The surface of Hfq that this nanobody covers runs from an N-terminal loop along a helix and onto a neighbouring strand. It mixes hydrophobic side chains with polar and charged ones. The target, Hfq, is a bacterial RNA-binding protein, here from Acidobacteriota.

Target sequence: MNKPSSGTINIQDPFFYQLRKESKTVHLYLLSGKRLTGVIRRFDRFSVILENHGQEQLVYKHAVASIAPVSAFPDKTQPDEPEI

Starting nanobody: QVQLVESGGGPVEAGGSLRLSCAASGRTSGIYIMAWFRQAPGKEREFLSVLFWSSGSASIADSVKGRFTMSRDPAKITVYLQMNGLKPEDTAVYYCAAGSGISRRGSGWGPAADDWGQGTQVTVSS

Residues are numbered sequentially along each chain, not by an antibody scheme. All structures and outcomes here are computed predictions, untested by experiment. Each mutant is built on, and compared with, the parent sequence, meaning the best design up to that point.

In the presence of Y32M, V50R and G110F, predicted binding appears greatly diminished. The binder's Tyr32, in CDR1, normally lies against target Phe15, Leu19, Lys24 and Pro69 and hydrogen-bonds to Glu22, a bond methionine cannot replace. Binder Val50 and, marginally, Gly110 meet target Ile11, where a charge or a bulky ring may fit poorly. The mutant has no reliable placement, so these explanations are inferences.

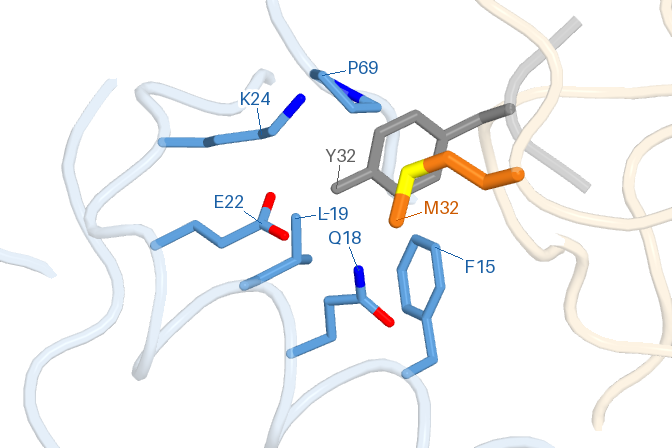
Y32M beside target Phe15, Leu19, Glu22, Lys24 and Pro69, with the old side chain gray, the new one orange and target residues blue. Only one of the repeated predictions is pictured each time, with dashes for its possible hydrogen bonds; a bond that most other predictions lack is treated as absent in the text.

For Y32H, S59D and I102L, the prediction is much reduced binding. Histidine offers less surface than Tyr32, and aspartate puts a charge where the binder grazes target Ile9. Leucine reshapes Ile102, a CDR3 residue that contacts target Ile11, Phe15 and Ile67 and makes a backbone hydrogen bond with Ile67. No dependable complex emerges to tell these effects apart.

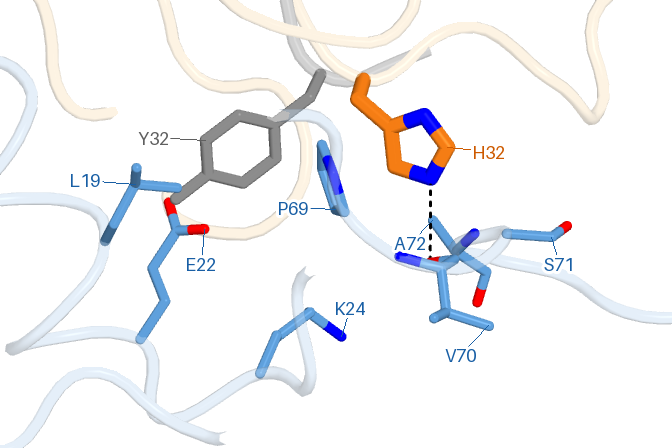
Y32H near target Leu19, Glu22, Lys24 and Pro69.

In the modelled complex, the G30Y, S100G and G101S mutant binds less favorably than the parent sequence. Binder Gly30 has no stable contact, and Ser100 and Gly101 only skim the target around Ala68. The mutant's position is uncertain and the contacts explain little, although adding and removing glycines could alter loop shape.

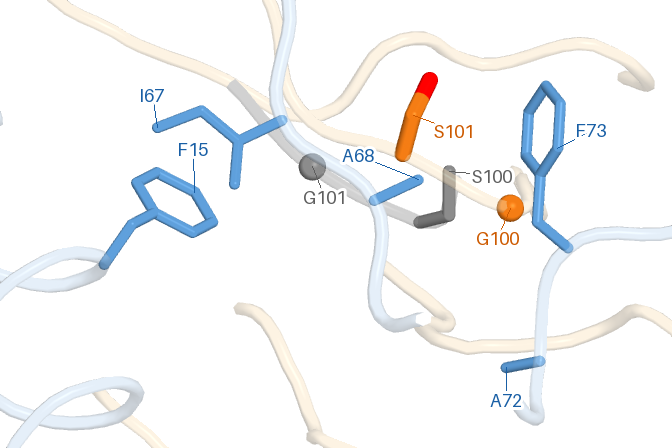
S100G and G101S near target Phe15, Ile67 and Ala68.

Predicted binding by the F52H, S55R and P111K mutant trails far behind that of the parent sequence. The binder's Phe52, in CDR2, covers target Ile11, Pro14 and Phe15, while its Pro111 rests on Ile11 and its Ser55 brushes Gln18. The mutant cannot be placed with assurance, but polar or charged groups plausibly suit the hydrophobic patch poorly.

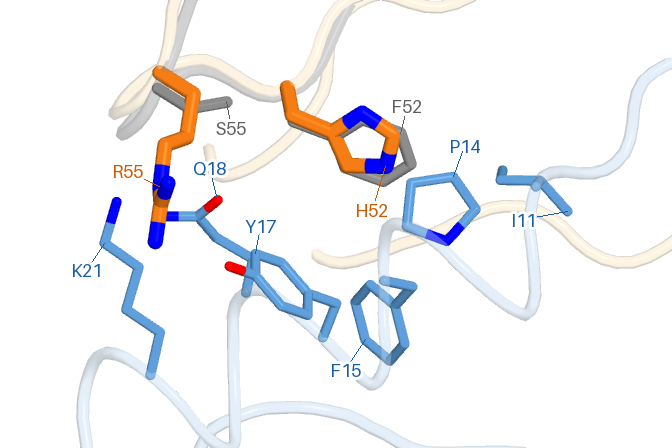
F52H and S55R, laid onto the earlier design's pose, near target Ile11, Pro14, Phe15 and Gln18.

With I102V and P111G, predicted binding appears sharply weakened. Both edits shorten binder residues that touch target Ile11, and glycine also relaxes the backbone restraint of proline. Thinner packing and a looser CDR3 are possible causes, though no trustworthy arrangement is found.

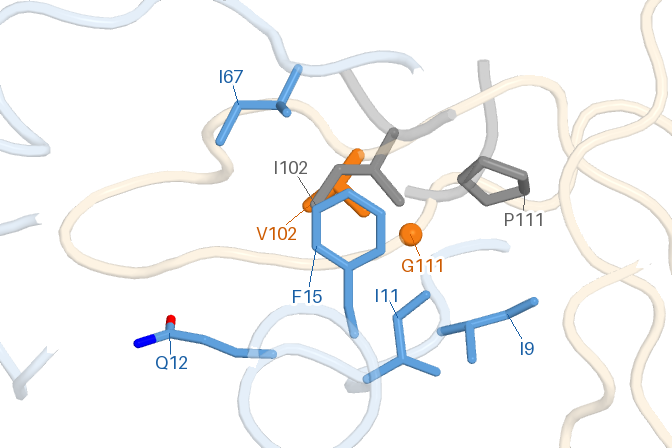
I102V and P111G near target Ile11, Phe15 and Ile67.

For S54D, the predicted effect is enhanced binding. This CDR2 residue exchanges a hydrogen bond to target Glu22 for a salt bridge to target Lys24. The binder shifts, giving up framework contacts with target Ser6 and Ile9 and the packing of its Arg104 on target Ala65. The charge pair probably helps, despite the acidic Glu22 nearby. S54D enters the parent sequence.

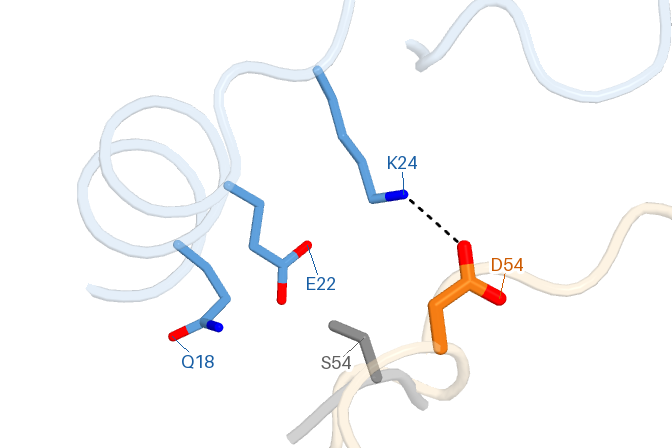
S54D beside target Gln18, Glu22 and Lys24.

The S100T and G108A mutant is modelled to bind about as favorably as the parent sequence. Threonine grazes target Ala68 and Pro69 just as serine does, and binder position 108 has no lasting contact with either side chain. Binder Trp109 loses its packing on target Ala65 at no evident cost. Neither edit is kept.

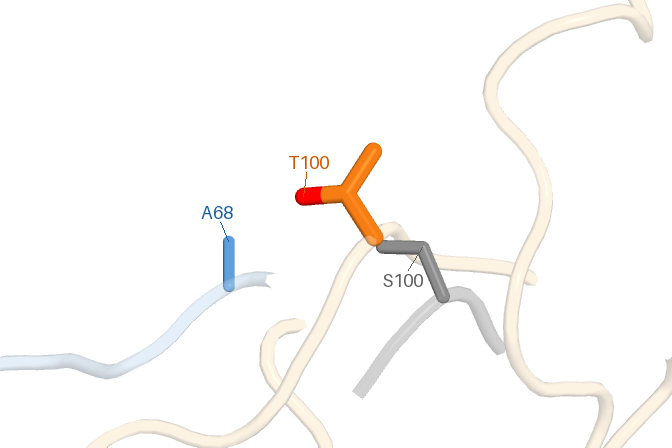
S100T beside target Ala68.

Predicted binding by the R104L and D114G mutant surpasses that of the parent sequence. The binder's Arg104, in CDR3, leans on target His62 and hydrogen-bonds to the backbone of Lys61, His62 and Val64. Leucine instead settles against target Gln12, Phe16 and Val64, preserving the backbone bond to Ala65.

As the binder shifts, its Ile33, Phe47 and Arg105 gain contacts with target Phe15, Asn10 and Leu31, respectively, while its Ser103 and Trp109 lose their packing on the strand region. Burying leucine is the likely benefit, since position 114 makes no steady contact, but the edits are not tested separately. Both are carried forward.

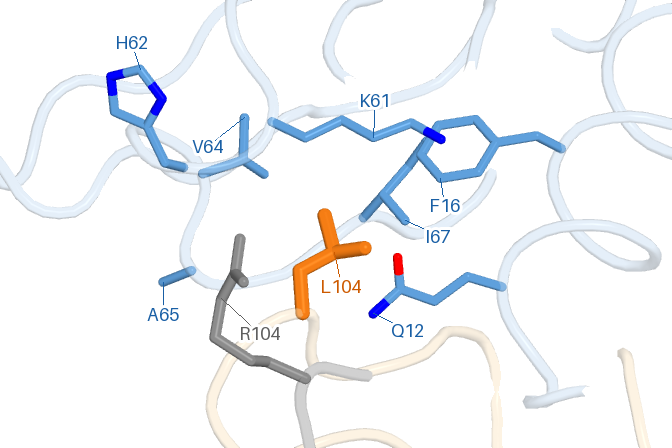
R104L among target Gln12, Phe16, Lys61, His62, Val64 and Ala65.

In the presence of F52Y alone, predicted binding appears greatly diminished. The binder's phenylalanine lies on target Pro14, Phe15 and Gln18, and tyrosine keeps only the latter two. The binder moves, and although its Asp54 now packs on target Lys24, its Tyr32, Phe47 and Val50 lose packing on Lys24, Asn10 and Ile11, respectively. A single hydroxyl seems hard to accommodate here, whether through its bulk or its polarity.

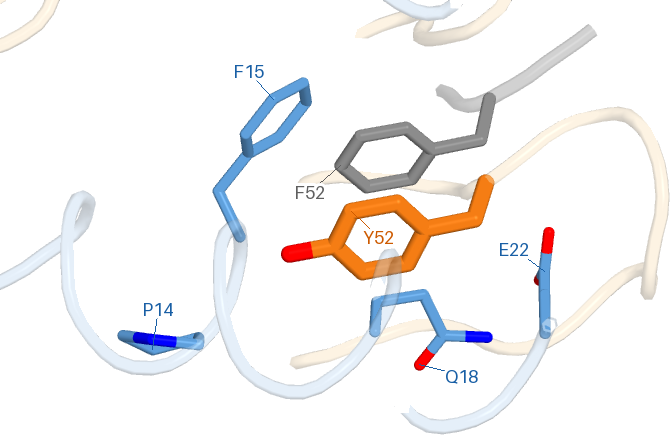
F52Y beside target Pro14, Phe15, Gln18 and Glu22.

For I102L and W109F, the prediction is reduced binding. Leucine retains contact with target Ile11, Gln12 and Phe15 and the backbone bond to Ile67, but no longer packs against Ile67. Either ring at binder position 109 merely brushes target Ile11. Binder Pro111 gains contacts and Tyr32 and Val50 each lose one. The different branching of leucine may fit this site less closely.

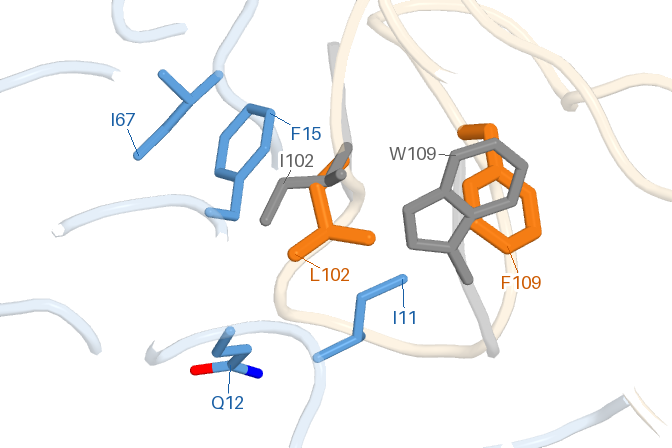
I102L and W109F near target Ile11, Gln12, Phe15 and Ile67.

In the modelled complex, the T28Y, S29E and L104H mutant binds far less favorably than the parent sequence. Histidine keeps the backbone bond to target Ala65 but loses the leucine's packing on Gln12, Phe16 and Val64. In the binder's CDR1, position 29 leaves target Phe73 and position 28 remains unengaged. The binder shifts, and its Ile102 and Arg105 also lose packing. A preference for a nonpolar residue at 104 fits this result, though S29E may contribute.

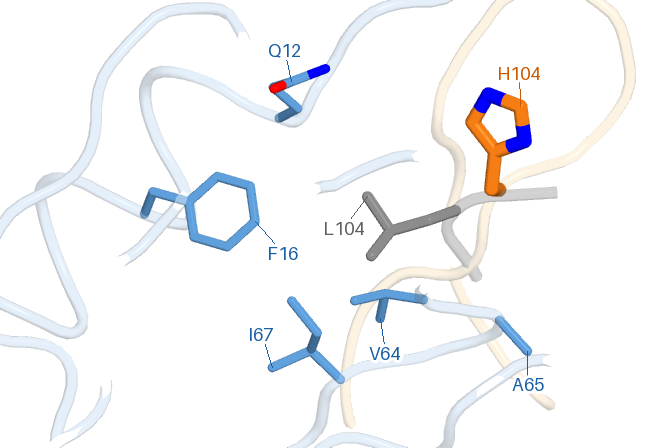
L104H beside target Gln12, Phe16, Val64 and Ala65.

Predicted binding by the W109F mutant resembles that of the parent sequence. The smaller ring exchanges a glancing contact with target Ile11 for packing on Asn10, and binder Ser57 gains a hydrogen bond to target Gln18. The edit is not kept, but its neutrality points to I102L as the costly half of the earlier pair.

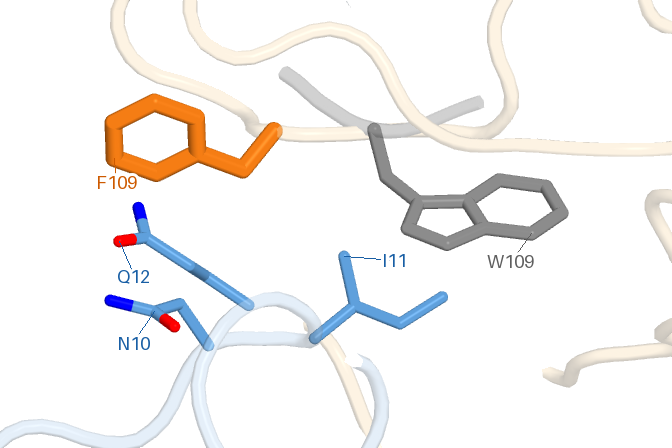
W109F near target Asn10, Ile11 and Gln12.

With Y32N, S55Y and S100N, predicted binding appears sharply weakened. Asparagine is too small to cover the target surface beneath binder Tyr32. Tyrosine replaces Ser55, which by now hydrogen-bonds to target Gln18, and the lightly engaged position 100 grows. The model settles on no convincing complex, so the cause remains open.

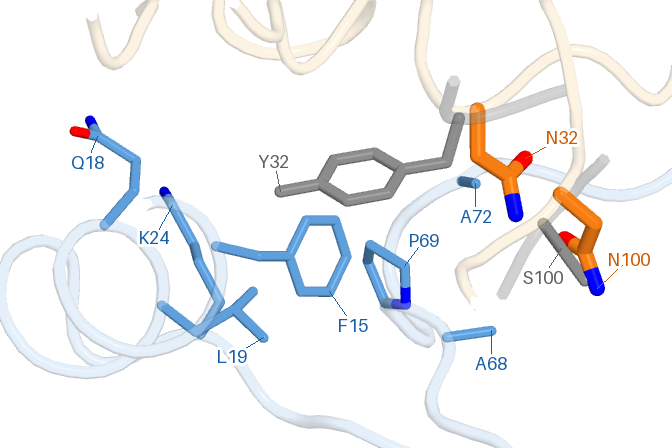
Y32N and S100N near target Phe15, Leu19, Lys24, Ala68 and Pro69.

For D54S, R105Q and W109G, the predicted effect is enhanced binding. Restoring the binder's Ser54 gives up the salt bridge to target Lys24, but replaces a like-charge approach to Glu22 with a hydrogen bond. Binder Gln105 keeps the arginine's contact with target Leu31 and trades packing on Ala65 for a hydrogen bond to the Val64 backbone. Gly109 skims target Ile11 as tryptophan does, and binder Tyr32 now reaches target Ala72.

All three edits are carried forward, and none can take sole credit. Since S54D is favorable earlier, the choice at position 54 may depend on its surroundings, or the other edits may outweigh the lost salt bridge.

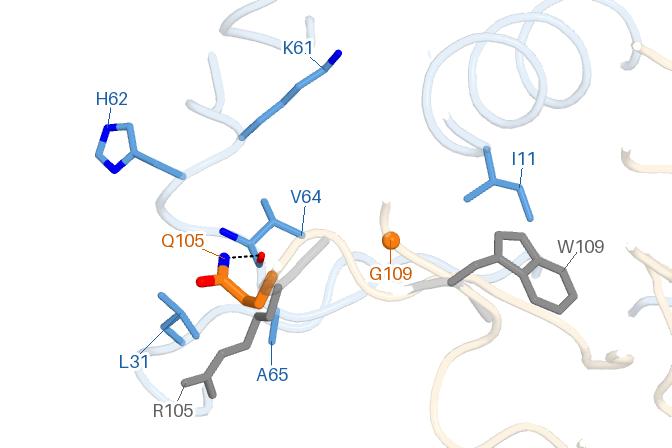
R105Q and W109G near target Ile11, Leu31, Val64 and Ala65.

The S59R and S103Y mutant is modelled to bind far less favorably than the parent sequence. Arginine keeps the serine's contact with target Pro14, and tyrosine turns a faint contact with target Ser66 into packing. Elsewhere, new contacts form while binder Phe47, Val50 and Asp62 lose packing on target Asn10, Pro14 and Gly7, respectively. These exchanges do not clearly explain so large a loss.

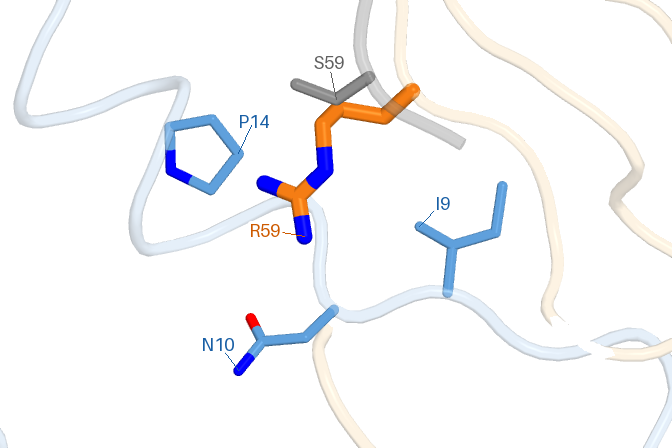
S59R near target Ile9, Asn10 and Pro14.

Predicted binding by the I33V and G101H mutant falls far short of that of the parent sequence. Valine shortens a binder side chain resting on target Phe15. Histidine adds a ring where Gly101 passes close to target Phe15, Ile67 and Ala68. Crowding is plausible, but the mutant's placement is too doubtful to show it.

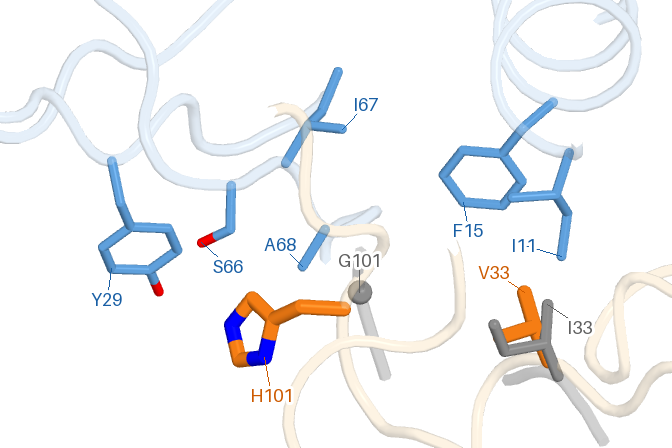
G101H and I33V near target Phe15, Ile67 and Ala68.

In the presence of I102G and G110A, predicted binding appears greatly diminished. The first edit removes the binder side chain that touches target Ile11, Gln12, Phe15 and Ile67, and the second adds a methyl group near Ile11. No reliable complex forms in the model. The missing isoleucine is the more obvious suspect, although the edits are not separated.

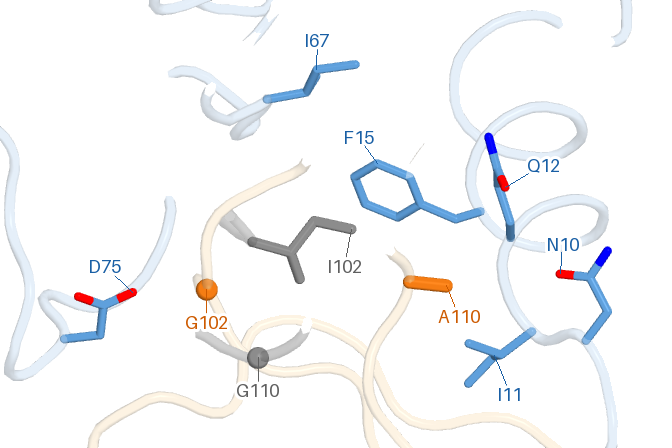
I102G and G110A near target Ile11, Gln12, Phe15 and Ile67.

For V50G and G110L, the prediction is much reduced binding. The binder's Val50, in CDR2, packs on target Ile11 and Pro14, whereas glycine only grazes Ile11. Leucine at 110 finds no stable contact. Binder Ile33 reaches target Ile11, but Tyr32 loses target Ala72 and Asp62 loses its backbone bond with target Thr8. The lost cover over the helix probably contributes.

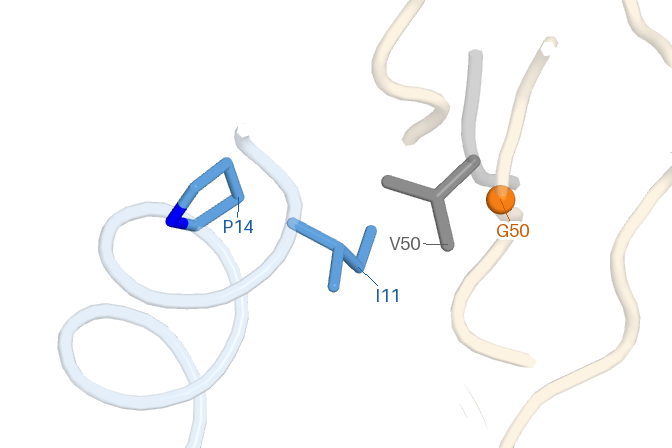
V50G beside target Ile11 and Pro14.

The best design overall carries R104L, R105Q, W109G and D114G, with position 54 back at serine. It is predicted to bind far better than the starting nanobody, and its interface is modelled with confidence.

Final sequence: QVQLVESGGGPVEAGGSLRLSCAASGRTSGIYIMAWFRQAPGKEREFLSVLFWSSGSASIADSVKGRFTMSRDPAKITVYLQMNGLKPEDTAVYYCAAGSGISLQGSGGGPAAGDWGQGTQVTVSS

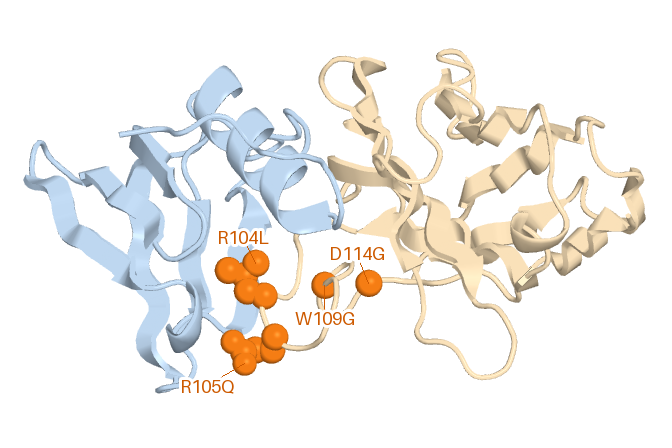
The whole final complex, with the target pale blue, the binder pale orange and side chains that differ from the start shown as orange spheres.

The predictions favor close hydrophobic cover over the target's Ile11, Pro14 and Phe15, supplied by the binder's Ile33, Phe47, Val50, Phe52 and Ile102. Shape matters, with phenylalanine preferred to tyrosine at 52 and, apparently, isoleucine to leucine at 102. Binder Leu104 extends the cover to target Phe16 and Val64, and positions 102 and 104 hold the target strand through backbone bonds to Ile67 and Ala65. Tyrosine at 32 combines broad packing with a hydrogen bond to target Glu22, and every mutant replacing it fares much worse, though always with other edits present.

Around this core, the favored design uses polar contacts: binder Ser54 to target Glu22, Ser55 to Gln18, Asp62 to Thr8, and Gln105 to the Val64 backbone. Aspartate at 54 can also serve, by pairing with target Lys24, and position 109 needs no large ring. The predictions argue against shrinking the core side chains or making them polar. More tentatively, they disfavor replacing the binder's Gly101 and Gly110 or adding bulk at Ser59 and Ser103.